Designing a minibinder against ferrous iron transport protein A

The target was ferrous iron transport protein A from Oscillospiraceae, or possibly one domain of it, and the binder was an 85-residue minibinder.

Target sequence: MITTADRLAPGESGYIEKLLVSGARRSRLLDLGLTPGALLTAGVSSPFGDPVTVTVRGCTVGLRRSQAKSIRLAVRK

Starting binder sequence: GPPEIAAVRDGDHVVIFARLARDDDKPPDEVEVSMTIKGLNKKDDVKVDGKYPVDNDDDDIEAVFKVPVDKDFDPDKAEYTFTVQ

The site included the target's exposed V44–P51 segment and its T60–R64 stretch. The binder's first two strands faced the former, while its fifth strand and the preceding loop faced the latter. All structures and binding outcomes here were computed, and none was measured. A script chose the changes, and each candidate was compared with the parent sequence, meaning the best design up to that point. Changes always refer to binder residues.

Candidate 1 carried F17->M + D55->S + K66->F. Binder F17, on strand 2, had lain against target V44–F48, P51 and T53. K66, on strand 5, had hydrogen-bonded to target T60, and loop residue D55 had no steady partner. The model marked this as probably a worse binder, and the parent sequence stayed. No reliable pose emerged. Losing the broad aromatic face or the hydrogen-bond donor could each have contributed.

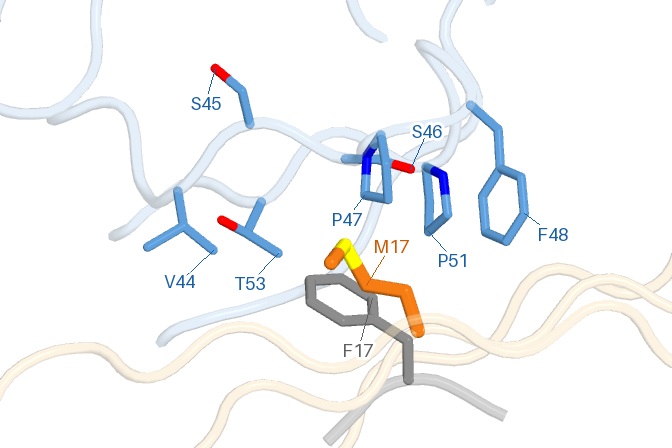
F17->M beside target V44–F48, P51 and T53, with the old side chain gray, the new one orange and target residues blue. These views use one predicted model apiece and draw its polar contacts as dashes; the description keeps to bonds found in a majority of the models.

Candidate 2 carried K51->L + P53->V, at loop positions that had made no steady target contact. The variant gave a predicted affinity gain and became the parent sequence. Binder L51 now rested on target T60 and binder V53 on target G62, while binder Y52 lost its hydrogen bond to target R64. Nonpolar side chains plausibly suited the threonine methyl group and the exposed backbone at glycine.

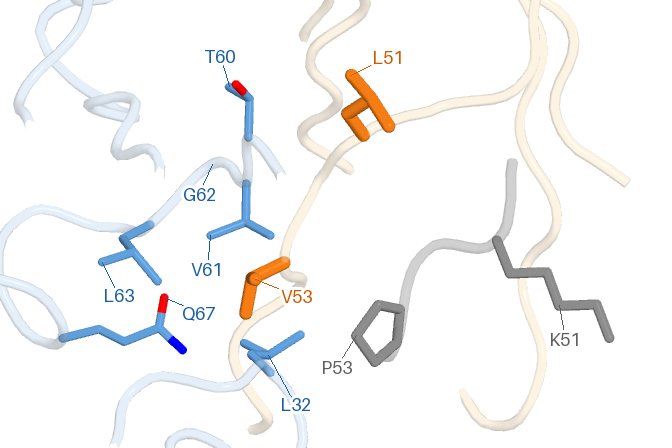
P53->V and K51->L near target L32 and T60–L63, with the old binder laid onto the new pose.

Candidate 3 carried A6->L + V53->I. Binder A6, on strand 1, had sat against target P47 and F48, and V53 against target G62. The computed effect was unfavorable for binding, and both changes were dropped. The binder could not be placed with confidence. Both side chains had grown, so crowding at either position was a possible cause.

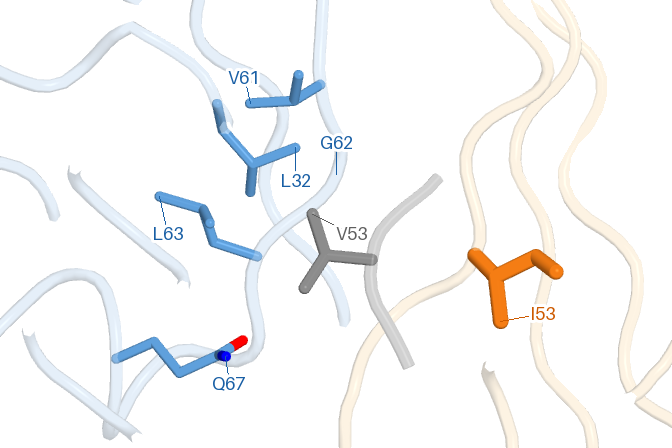
V53->I near target L32, V61, G62 and L63.

Candidate 4 carried F17->I + V53->L + D60->L. Binder F17 had covered the target's V44–P51 segment, V53 had met target G62, and loop residue D60 had hydrogen-bonded to target R64 through its backbone. It was modelled as probably a worse binder and was set aside. Its pose was again uncertain. Possible costs included the missing ring, extra bulk at position 53 and one less acid near the target's arginine.

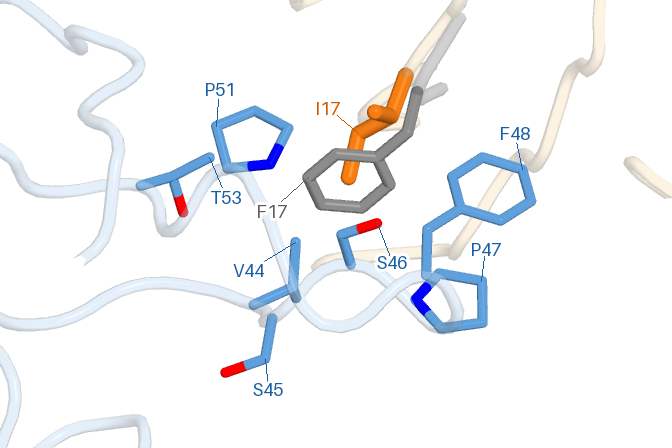
F17->I near target V44–F48, P51 and T53.

Candidate 5 carried D10->E + F17->L. Binder D10, on strand 1, had touched target V44, as had F17 at one edge of its wide footprint. The result was a large predicted affinity loss, leaving the parent sequence in place. No dependable complex was obtained. Since D10->E kept the charge and only lengthened the side chain, losing the ring seemed the likelier cause, though it was not isolated.

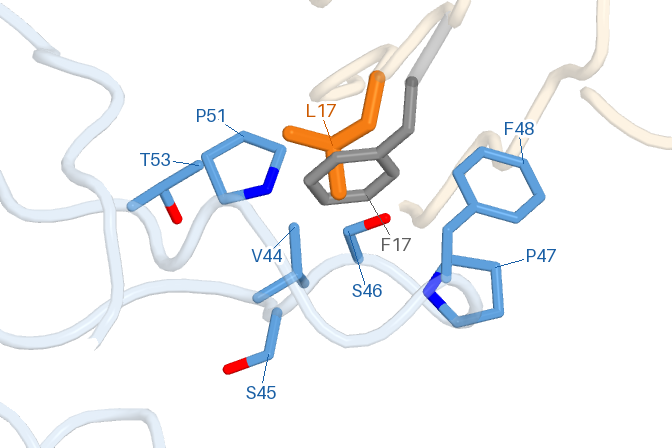
F17->L near target V44–F48, P51 and T53.

Candidate 6 carried only V33->K, on strand 3, where the valine had no lasting target contact. The predicted effect was favorable for binding, and the change was carried forward. K33 made no steady contact either, and binder V64 lost its contact with target T53. The contacts did not explain the gain.

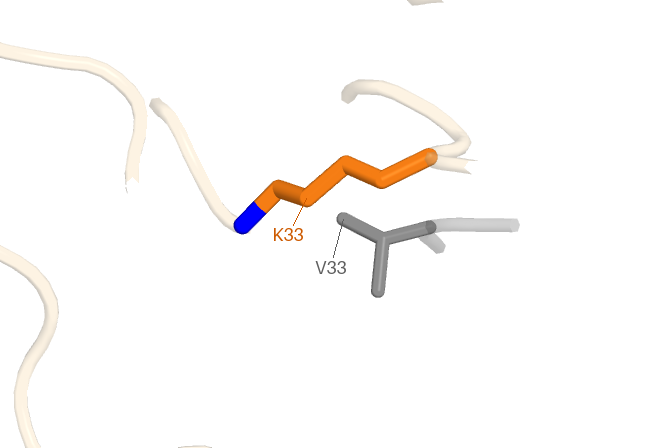
V33->K, with no target residue close enough to be drawn.

Candidate 7 carried G50->P + Y52->P in the binder's loop. G50 had no steady partner. Y52 had hydrogen-bonded to target R28, leaned on target L32 and formed a backbone-to-backbone hydrogen bond with target G62. The model rated it probably a better binder, making it the parent sequence. P50 made no steady contact. P52 gave up the R28 bond but kept the other interactions and added target V61, while binder V54 reached target L29. The prolines may have stiffened the loop in a shape suited to this nonpolar patch.

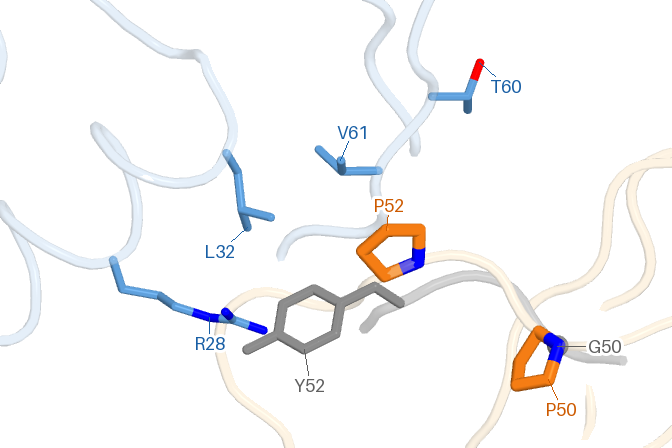
Y52->P and G50->P near target R28, L32, T60 and V61.

Candidate 8 carried I5->F + F17->L + V54->L. Binder I5 had only grazed target F48, whereas F17 had spanned the surrounding segment. V54 had nestled among target R28, L29, L32, L63 and Q67, its backbone bonded to that of target G62. The variant showed a large predicted affinity loss and was discarded. F5 remained marginal and L54 kept the same partners, but L17 reached only target V44 and S46. Binder A6 also lost target F48. Despite added contacts from strand 5, the shrunken footprint at position 17 was the likeliest explanation.

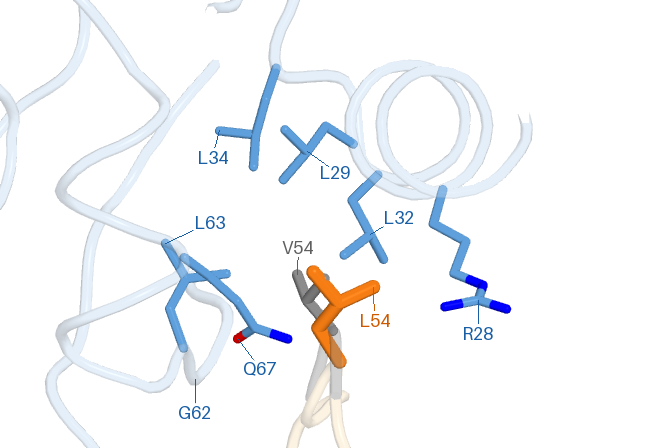
V54->L among target R28, L29, L32, L63 and Q67.

Candidate 9 carried P52->L + V53->P. Binder P52 had contacted target L32 and V61 and bonded to the G62 backbone, and binder V53 had rested on that same glycine. The computed effect was strongly unfavorable for binding, so the parent sequence stood. L52 merely brushed target T60 and V61, while P53 took over L32 and V61. Binder V54 moved onto G62 and left L29 and L63, and binder D55 gained a hydrogen bond to target Q67. The loop seemed to have slipped out of register, since neither position 52 nor 54 kept its backbone bond to G62.

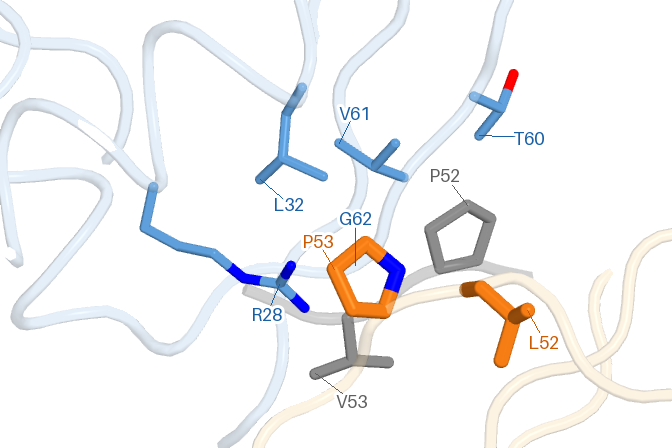
P52->L and V53->P near target R28, L32 and T60–G62.

Candidate 10 carried I5->F + A6->V + V8->I, all on strand 1. Binder I5 had skimmed target F48, A6 had met P47 and F48, and V8 had met V44. It was predicted to be probably a much worse binder and was not kept. F5 added nothing, V6 retained the alanine's partners, and I8 made only glancing contact with target V44, S45 and P47. The added bulk may have kept the strand from seating closely.

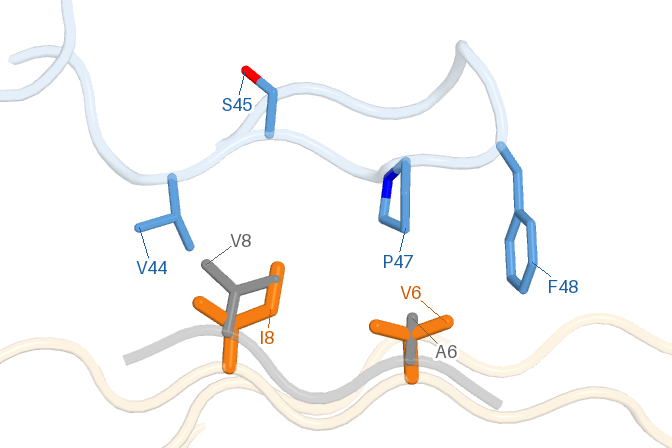
A6->V and V8->I near target V44, S45, P47 and F48.

Candidate 11 carried P52->T + K66->H. Binder P52 had lain on target L32 and V61, and K66 had both touched and hydrogen-bonded to target T60. The variant gave a predicted affinity loss, and the parent sequence was retained. T52 preserved the backbone bond to target G62 but lost the nonpolar contacts. H66 still touched T60, without the hydrogen bond. Either loss could have accounted for the result.

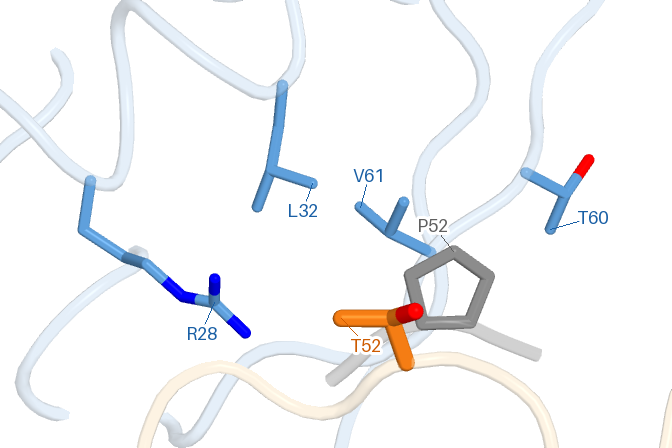
P52->T near target R28, L32, T60 and V61.

Candidate 12 carried E4->D + D70->E + F82->L. Binder E4, on strand 1, had touched target F48, while loop residue D70 and strand 6 residue F82 had no steady partners. The modelled effect was favorable for binding, and all three changes entered the parent sequence. D4 still touched F48, and E70 and L82 made no steady contact. Elsewhere, binder D55 gained a salt bridge to target R28 and a hydrogen bond to target Q67. These may have helped, but could not be traced to any one change.

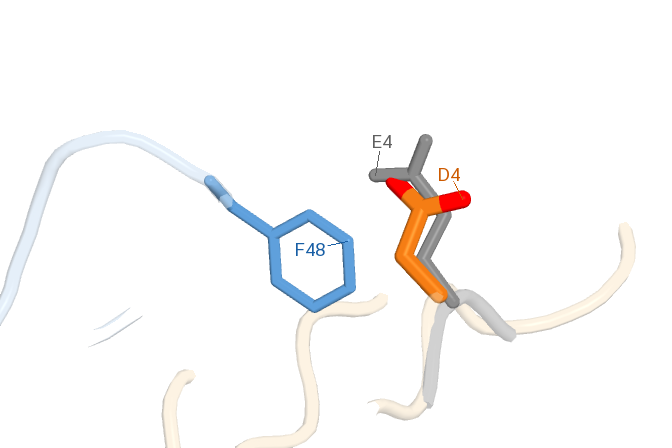
E4->D beside target F48.

Candidate 13 carried I5->W + A6->R. Binder I5 had been at the fringe of target F48, and A6 against P47 and F48. The model judged it probably a worse binder, and it went no further. W5 remained peripheral and R6 kept the same partners. Binder V8 gained target P47, and binder N56 a hydrogen bond to target R64, so the contacts did not explain the decline. A long, charged side chain may have suited the proline and phenylalanine rings less well than alanine did.

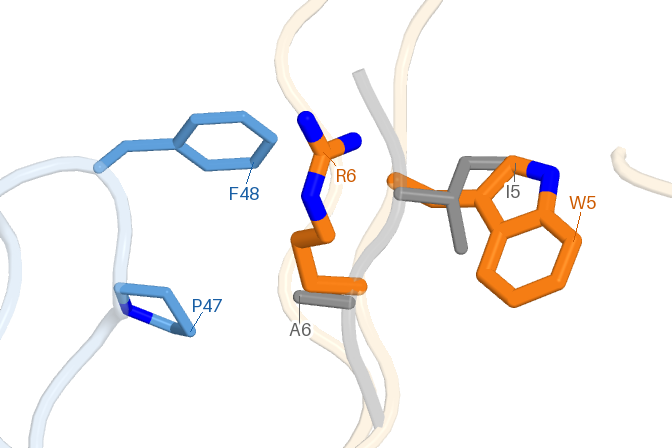
A6->R and I5->W near target P47 and F48.

Candidate 14 carried V8->T + F17->Y, adding a hydroxyl at each position. Both old side chains had touched target V44, with F17 extending across to P51 and T53. The variant showed a large predicted affinity loss and was rejected. T8 still met V44. Y17 hydrogen-bonded to target T53 and the V44 backbone but lost target P47, and binder R19 lost its bond to the target F48 backbone. Binder D58 formed a salt bridge with target R64, though close to the like-charged target D50. The new bonds may not have repaid the cost of burying polar groups.

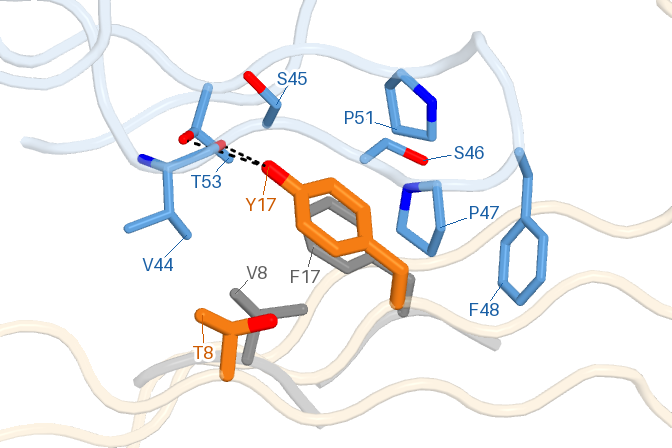
F17->Y and V8->T near target V44–F48, P51 and T53.

Candidate 15 carried F17->V + P52->L. Binder F17 had covered the target's V44–P51 segment, and P52 had engaged target L32, V61 and G62. The predicted effect was strongly unfavorable for binding, and neither change was kept. The model found no convincing placement, plausibly because both contact patches had been disturbed at once.

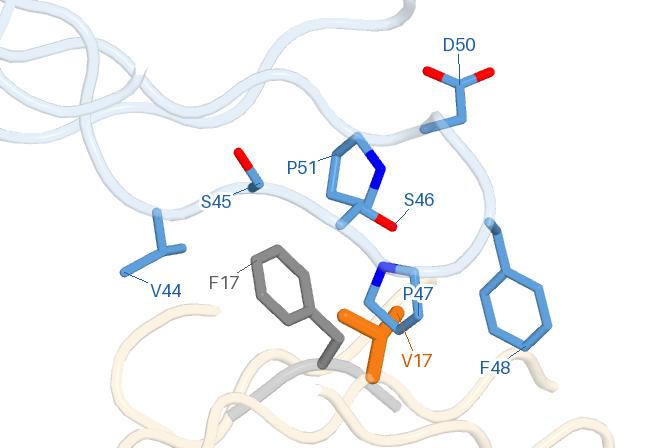
F17->V near target V44–F48, D50 and P51.

Candidate 16 carried D4->E + E32->V. Binder D4 had touched target F48, and loop residue E32 had no steady partner. It was modelled as probably a better binder and became the parent sequence. The restored E4 still touched F48, and V32 made no steady contact. Binder V8 gained target P47. Binder D55 exchanged target R28 and Q67 for a salt bridge with target R64, which also came near the like-charged binder R22. These mixed shifts gave no clear explanation.

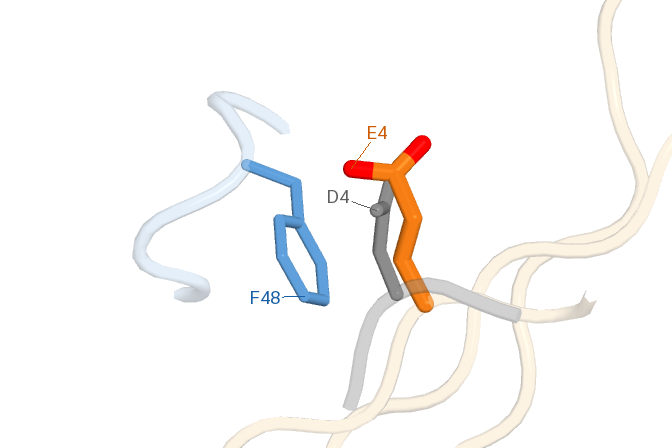
D4->E beside target F48.

Candidate 16 was the best design overall, with a confidently modelled interface and far better predicted binding than the start. It retained E32->V + V33->K + G50->P + K51->L + Y52->P + P53->V + D70->E + F82->L.

Final binder sequence: GPPEIAAVRDGDHVVIFARLARDDDKPPDEVVKSMTIKGLNKKDDVKVDPLPVVDNDDDDIEAVFKVPVEKDFDPDKAEYTLTVQ

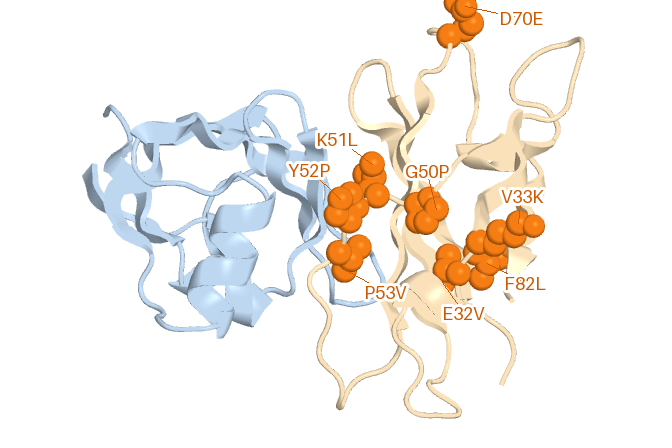
The whole final complex, with the target pale blue, the binder pale orange and side chains that differ from the start shown as orange spheres.

At the target's V44–P51 segment, the predictions favored phenylalanine at binder position 17, flanked by small, nonpolar A6 and V8, with R19 bonding to the target backbone. Every candidate that replaced F17 or enlarged position 5 or 6 fared worse, although each carried other changes too. Position 4 accepted either acidic residue.

Along target T60–L63 and the neighboring L32, the predictions favored a compact nonpolar binder loop of L51, P52, V53 and V54, with backbone hydrogen bonds from positions 52 and 54 to target G62. They also favored keeping binder K66 to bond with target T60. Target R64 was met by salt bridges from binder D55, D59 and E62. On this computed evidence, the things to avoid were moving the proline at 52, adding bulk at 53 or along strand 1, and trading close nonpolar contact for buried hydroxyl groups.